Refining a nanobody against a Sphingomicrobium DOMON-like protein

The starting design is a 115-residue nanobody (VHH) set against the strands and adjoining loops of a DOMON-like domain-containing protein from Sphingomicrobium. The structures and effects described here are all computed, with each interface judged in a predicted complex, and none is measured.

Target sequence, possibly one domain of the protein: MPIALTAHPDHPTDAVRGISVDLRGDEEGVALAYHLDGDLDRIKLPEMGTLRREDRLWRSTCFEMFLRHGNVGYREYNFAPDGRWSAYRFGSYRHARSNLPNRCSIVTARVEDGYTLSARVMGQGLAGHDIGLSVIVEEQDGTKSFWAVKHPPGKADFHNEACFALSGDDY

Starting nanobody: QVQLQESGGGLVQAGGSLRLSCAASGSILSLNARTWYRQAPGKQREWVATMIGGWYLRYASSVEGRFTLSRDNAKNTVYLQMNSLKPEDTAVYYCNLQQGGDDYWGQGTQVTVSS

Modelled complex:
Amino acid sequence: MPIALTAHPDHPTDAVRGISVDLRGDEEGVALAYHLDGDLDRIKLPEMGTLRREDRLWRSTCFEMFLRHGNVGYREYNFAPDGRWSAYRFGSYRHARSNLPNRCSIVTARVEDGYTLSARVMGQGLAGHDIGLSVIVEEQDGTKSFWAVKHPPGKADFHNEACFALSGDDY
Amino acid sequence: QVQLQESGGGLVQAGGSLRLSCAASGSILSLNARTWYRQAPGKQREWVATMIGGWYLRYASSVEGRFTLSRDNAKNTVYLQMNSLKPEDTAVYYCNLQQGGDDYWGQGTQVTVSS
Repeated sequence: MPIALTAHPDHPTDAVRGISVDLRGDEEGVALAYHLDGDLDRIKLPEMGTLRREDRLWRSTCFEMFLRHGNVGYREYNFAPDGRWSAYRFGSYRHARSNLPNRCSIVTARVEDGYTLSARVMGQGLAGHDIGLSVIVEEQDGTKSFWAVKHPPGKADFHNEACFALSGDDY
Repeated sequence: QVQLQESGGGLVQAGGSLRLSCAASGSILSLNARTWYRQAPGKQREWVATMIGGWYLRYASSVEGRFTLSRDNAKNTVYLQMNSLKPEDTAVYYCNLQQGGDDYWGQGTQVTVSS
């Protein structure tokens, strides 16, 4: 069953009706498929370009996975509609960021009921990890909405460990 | 550089079945999307079904339950099994492959379903 994301209440939108994620792990890594149901012409979804690592993807539409194993640090993977991606390790909450060696690939598709971004993170396992899934949606007028499995109280914050609401042992 | 070859189209009576094939050759990435589209005379091209990475499958509501995607990874071939065919399924069926920001199309194969 796909995992439904919830829009943060402080950032309402009528352009996005829903976001869901299918997630699985195997010997090669993690595979994800994000599905966005909405008025796609109102959303910034630039065409797929060359796969490449790049920073600051959160400034526009961005699909994300966070992983935490044990009590020390966490990982963040970001995937953009145009094929840019990033993979980070943080030593603590938003601190001591460094690049991970994991490679990512992306494919996008428009289907009858929305937009799909699929990603693969090579060499990443899910067992023993807590998982956060999130999406930032930027609309053509600059409006942003923030989607996650679970939001902490207060403002949107995907790095908050309350967002890591899924168990990797279930995938 | 990728080349696609569709096959398996033809004439069939309503209620019958066909299996379309989309064989890919060239440099194929492990993560790719294979999509079937169809176009009937006088109509716009219509999305039918997409397979991403061999595991993520989506179908148009008009074909769900009747059409099934599958693949033979050794042959770089994706199949569209079309069962319970209706005259409304008559169209030229096109295979598309997307990978790494590139978009490739086959030439199409005609499917004609008679009543």

Residues are numbered sequentially along each chain, without an antibody numbering scheme. In CDR1, the binder's Leu31 rests on the target's Ser105, Ile106, Val107 and Ala119. In CDR2, Ile52 meets the target's Val107 and Ser118, Trp55 covers its Asp22, Arg24, Ala31, Leu32 and Ala33, and Tyr56 lies against its Asp22, Ala33 and Thr116. Arg58, also in CDR2, hydrogen-bonds to target His35 and forms a salt bridge with target Asp113. From the framework, Trp47 packs against target Val111 and Glu112, and Ser61 hydrogen-bonds to that glutamate.

Each candidate adds mutations to the parent, the best design so far, and is compared with it. All mutations are in the binder.

Once L31Y, I52V and R58Y are made, the binder is predicted to grip the target far more loosely than the parent does. No reliable pose emerges, so the new contacts are unknown. Crowding by Tyr31, the shorter reach of Val52 and the loss of the charge that paired with target Asp113 could each contribute.

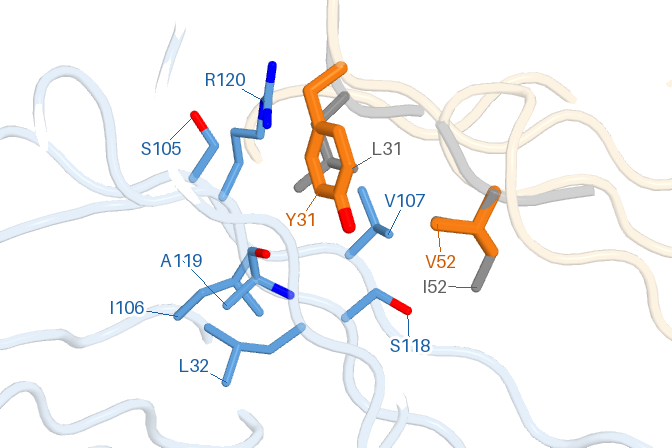
L31Y and I52V near target Ser105, Val107 and Ser118, with old side chains in gray, new ones in orange and target residues in blue. In every panel, a dashed line is a polar contact in that particular model; some don't hold up in repeat predictions, and the text doesn't count them.

Our calculations indicate that Y56D with G100P disfavors complex formation. Asp56 keeps only target Ala33 from the tyrosine's partners and puts a negative charge near target Asp22, where repulsion is likely. In CDR3, Pro100 packs on target Met48 and Leu51, which glycine only grazed, but the binder's Arg58 loses its salt bridge.

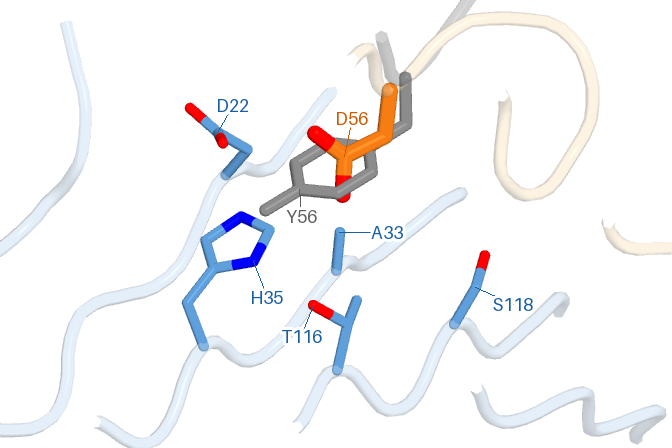
Y56D beside target Asp22, Ala33 and Thr116.

Predicted affinity following Y56F and G100N turns out lower. Without the hydroxyl, Phe56 still touches target Ala33 and Thr116 but no longer reaches Asp22. Asn100 gains a hydrogen bond to the backbone of target Leu51. Either the lost contact or the replacement of a flexible glycine may outweigh that bond.

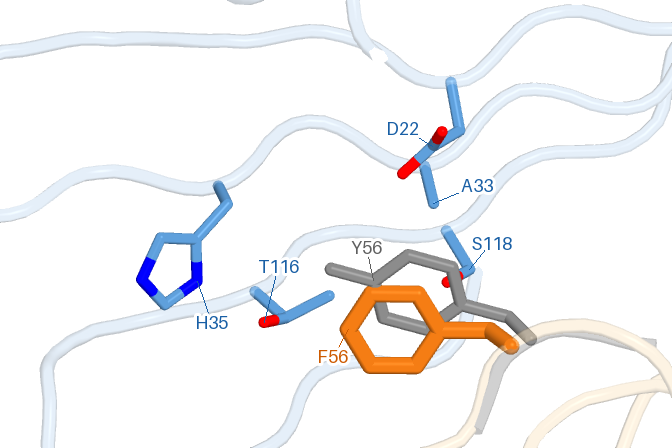
Y56F with target Asp22, Ala33 and Thr116.

Carrying I52L and W55Y, the binder forms a modelled interaction that is weaker than the parent's. Leu52 retains the isoleucine's partners and adds target Thr116. Tyr55, however, holds only target Arg24 out of the broad patch that tryptophan covered. The smaller ring is a plausible cause, although it is not tested alone.

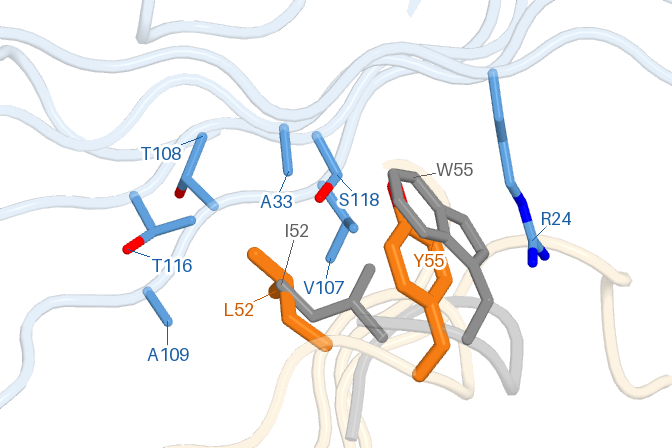
W55Y and I52L among target Arg24, Ala33, Val107 and Ser118.

The predicted outcome of T50P, I52T and Y56L is a large loss of binding. The complex cannot be placed with confidence, leaving no contacts to explain the result. Proline removes a backbone hydrogen-bond donor and may distort CDR2, while leucine lacks the flat ring that lay against target Asp22, Ala33 and Thr116.

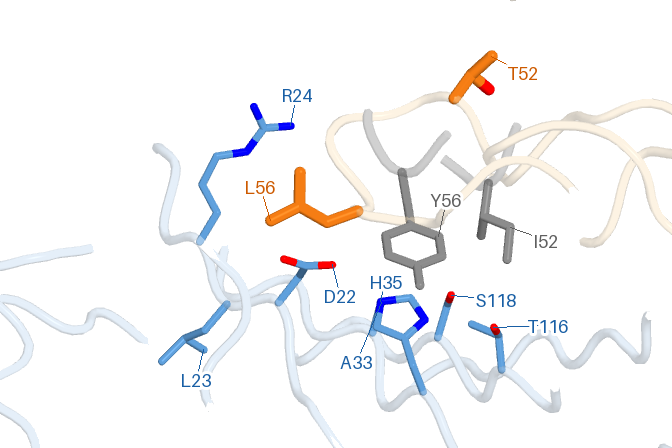
Y56L and I52T near target Asp22, Ala33, Thr116 and Ser118.

For I52T with G101A, the computed affinity is an improvement over the parent. Threonine is branched like isoleucine and keeps the contact with target Val107, while its hydroxyl hydrogen-bonds to target Ser118. In CDR3, Ala101 settles against target Gly49, which glycine hardly reached. Either small adjustment could help, and both pass into the new parent.

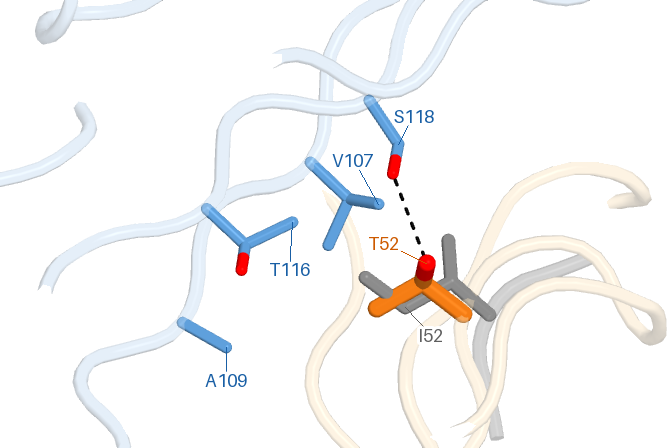
I52T next to target Val107 and Ser118.

With W55Y and Y56K in place, the binder is expected to hold the target far more loosely than the parent does. Lysine might seem a natural partner for target Asp22, but no dependable pose forms to show such a pairing. Shrinking one ring and removing its neighbor may cost too much packing surface.

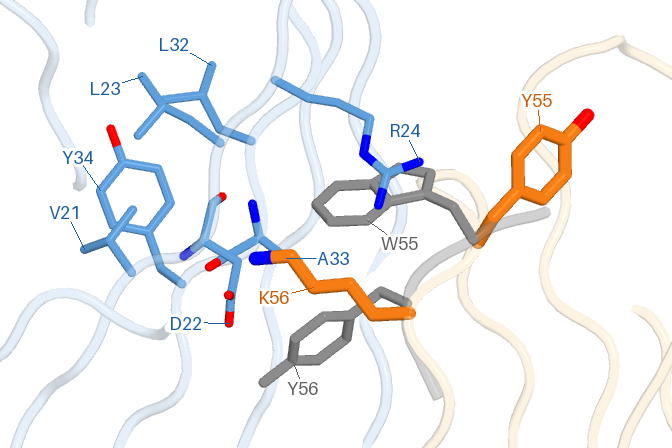
W55Y and Y56K laid onto the parent's pose, near target Asp22, Arg24 and Ala33.

The calculations show L31H with T52I favoring complex formation. His31 keeps all the leucine's partners, extends to target Ser118 and Arg120, and hydrogen-bonds to target Ser105 and Ser118. Its compact ring, with two polar nitrogens, suits a patch that mixes serines with hydrophobic residues. The restored Ile52 gives up threonine's hydrogen bond and packs on target Val107, Thr116 and Ser118. Histidine thus seems to take over the polar role at Ser118, and this candidate becomes the parent.

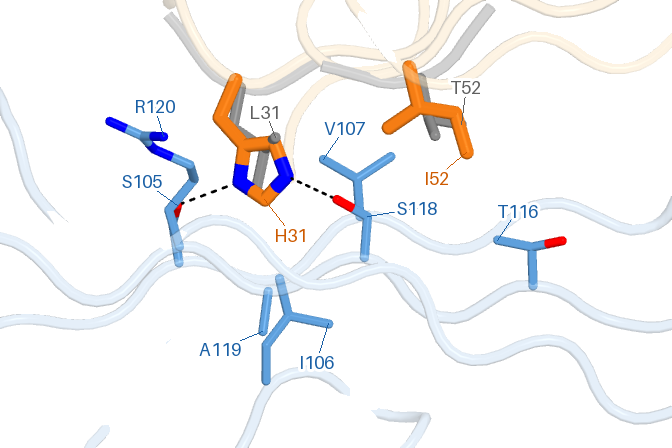
L31H and T52I against target Ser105, Val107, Thr116 and Ser118.

After L29F, Q98K and A101G, predicted affinity comes out higher. The contacts do not explain why. Position 29 in CDR1 has no steady target contact with either side chain, Lys98 in CDR3 loses glutamine's hydrogen bond to the backbone of target Thr108, and Gly101 only skims target Met48 and Gly49. All three mutations are carried forward.

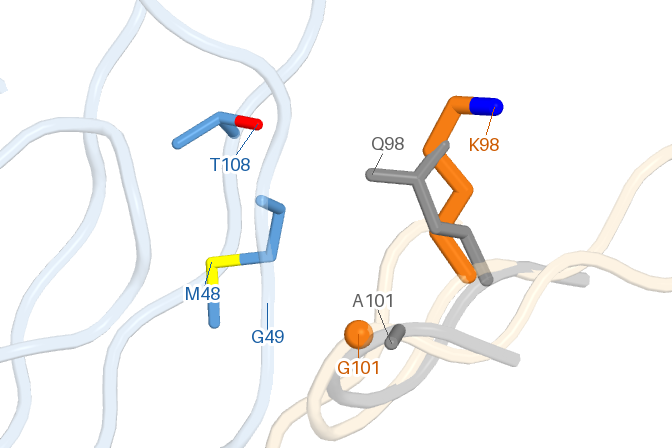
A101G and Q98K near target Met48, Gly49 and Thr108.

Bearing N32D, W55F and G100E, the binder makes a weaker predicted interaction than the parent. Phe55 retains most of tryptophan's patch, but both it and the binder's Tyr56 lose target Asp22, even as Tyr56 gains hydrogen bonds to target His35 and Thr116. Asp32 in CDR1, like the asparagine before it, barely reaches target Val107, and Glu100 packs on target Leu51. Placing acids beside these hydrophobic residues may add to the cost.

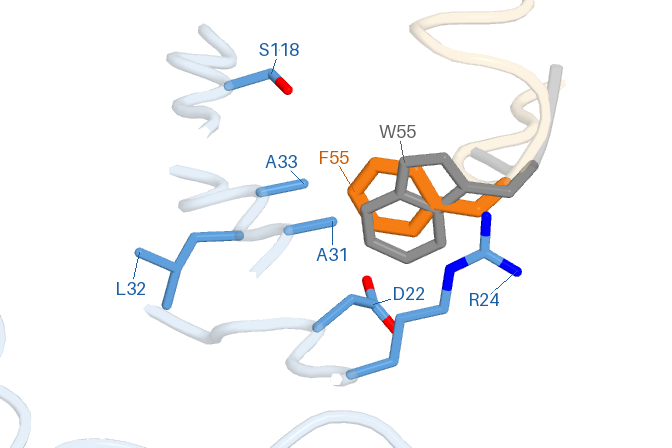
W55F over target Asp22, Arg24, Ala31, Leu32 and Ala33.

The computed result of A33G, Y56F and R58A is a loss of binding. The binder's position 33, in CDR1, remains marginal to target Val107. Phe56 trades target Asp22 and Ala33 for His35, while Ala58 can make neither the hydrogen bond to target His35 nor the salt bridge with Asp113. Losing this polar anchor probably matters.

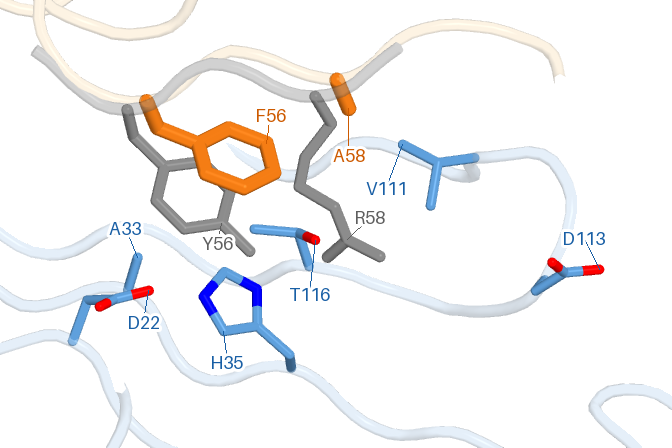
Y56F and R58A near target Asp22, His35 and Asp113.

T50D, I52L and G100Q bring a steep decline from the parent in predicted affinity. Asp50 sets a charge near hydrophobic target Val111, Leu52 keeps only target Thr116, and Gln100 just brushes target Met48. The binder's His31 also loses both serine hydrogen bonds, suggesting that the disturbance spreads to CDR1.

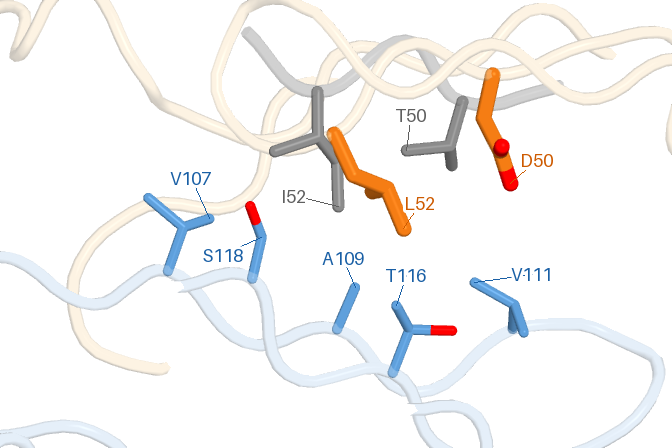
I52L and T50D facing target Val107, Ala109, Val111 and Thr116.

Once A33F and G101W are introduced, the modelled grip is far looser than the parent's. Both residues gain contacts: Phe33 with target Val107, Thr108, Ala109 and Ser118, and Trp101 with target Met48, Gly49 and Thr50. Yet the binder's Ile52 loses Val107 and Ser118, the very residues Phe33 now touches. Added bulk appears to displace existing packing.

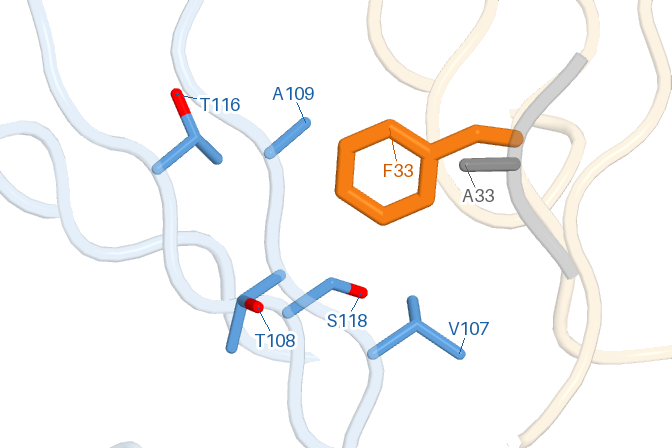
A33F against target Val107, Thr108, Ala109 and Ser118.

Our calculations find T50L with K98F roughly neutral toward complex formation. Leu50 packs on target Ala109 and Val111, which threonine scarcely touched, and Phe98 reaches target Met48 and Thr108. These hydrophobic additions seem to fit but bring no clear benefit, so the parent stays.

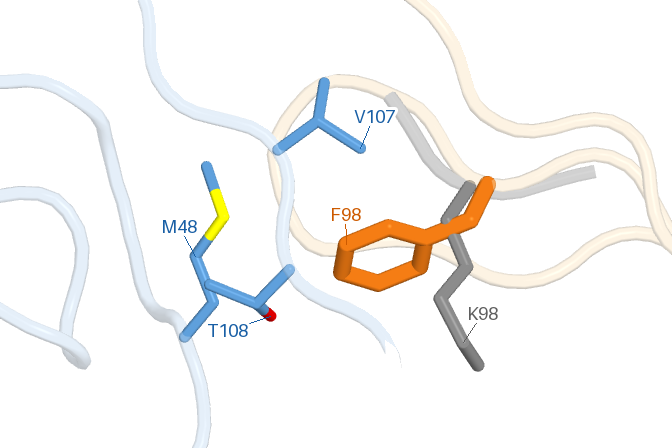
K98F near target Met48, Val107 and Thr108.

Predicted affinity following Y56W and K98R is essentially unchanged. Trp56 preserves the tyrosine's contacts, adds target Val111 and hydrogen-bonds to target Asp22, with which the binder's Arg58 now also forms a salt bridge. Arg98 bonds to the backbone of target Thr108. A large ring with a hydrogen-bond donor appears acceptable at position 56, but neither mutation is kept.

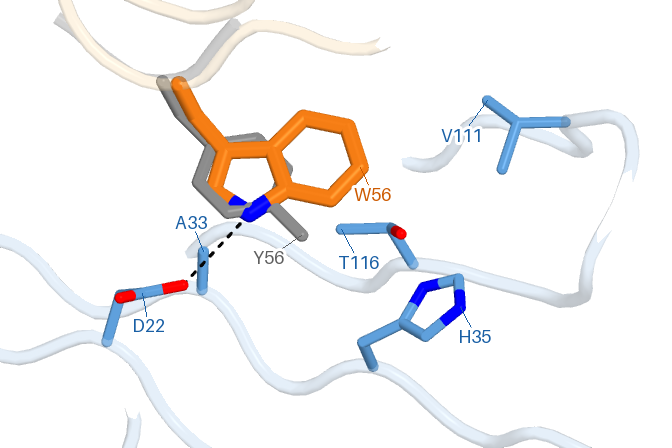
Y56W with target Asp22, Ala33, Val111 and Thr116.

With Y56V and G100F, the binder's computed interaction is weaker than the parent's. The short valine touches only target Ala33, leaving Asp22 and Thr116 behind. Phe100 packs on target Leu51, which either fails to compensate or carries a cost of its own.

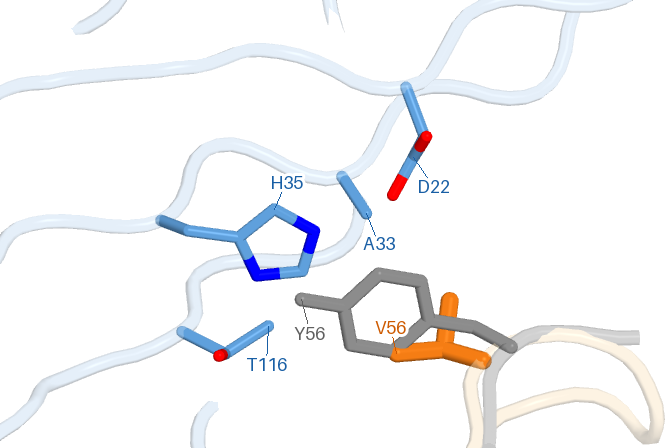
Y56V near target Asp22, Ala33 and Thr116.

The expected outcome of T50M with W55Y is no real change in binding. Tyr55 covers only target Arg24 and Ala31, and the binder's Ile52 loses target Val107, while the flexible Met50 gains target Ala109, Val111 and Thr116. New hydrophobic packing may offset the smaller ring. The parent is retained.

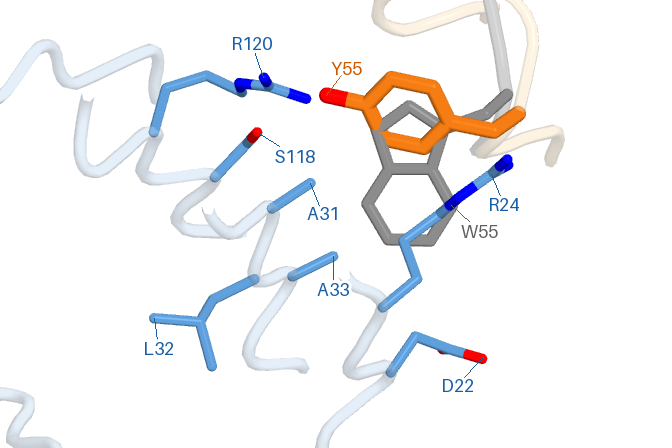
W55Y near target Asp22, Arg24, Ala31 and Leu32.

The best design overall is the parent produced by L29F, Q98K and A101G. It differs from the start by L29F, L31H and Q98K, since positions 52 and 101 return to their original residues. Its interface is modelled with confidence, and its predicted binding is far better than that of the starting design.

Final nanobody: QVQLQESGGGLVQAGGSLRLSCAASGSIFSHNARTWYRQAPGKQREWVATMIGGWYLRYASSVEGRFTLSRDNAKNTVYLQMNSLKPEDTAVYYCNLKQGGDDYWGQGTQVTVSS

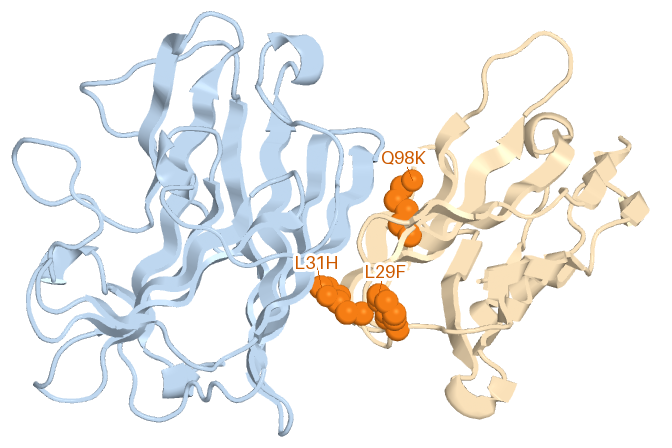
The whole final complex, with the target in pale blue, the binder in pale orange and side chains that differ from the start as orange spheres.

For this target, the predictions favor an interface carried by binder position 31 and CDR2, supported by framework Trp47 and Ser61 at target Val111 and Glu112. At 31 they favor histidine, which both packs and hydrogen-bonds to target Ser105 and Ser118. Position 52 suits a branched residue against target Val107: isoleucine alongside His31, or threonine alongside Leu31. Tryptophan gives the fullest coverage at 55, position 56 prefers tyrosine or tryptophan reaching target Asp22, and arginine at 58 links target His35 and Asp113. Phe29 and Lys98 accompany a predicted gain without a clear structural reason.

Because mutations always come in groups, the cautions are inferences. The predictions favor keeping binder positions 33 and 101 small and retaining Gly100, whose replacements all occur in poorer candidates. Position 50 tolerates leucine or methionine, whereas proline and aspartate accompany large predicted losses. They also argue against charged or aliphatic residues at 56, against removing Arg58, and against bulk that gains contacts by displacing those already in place.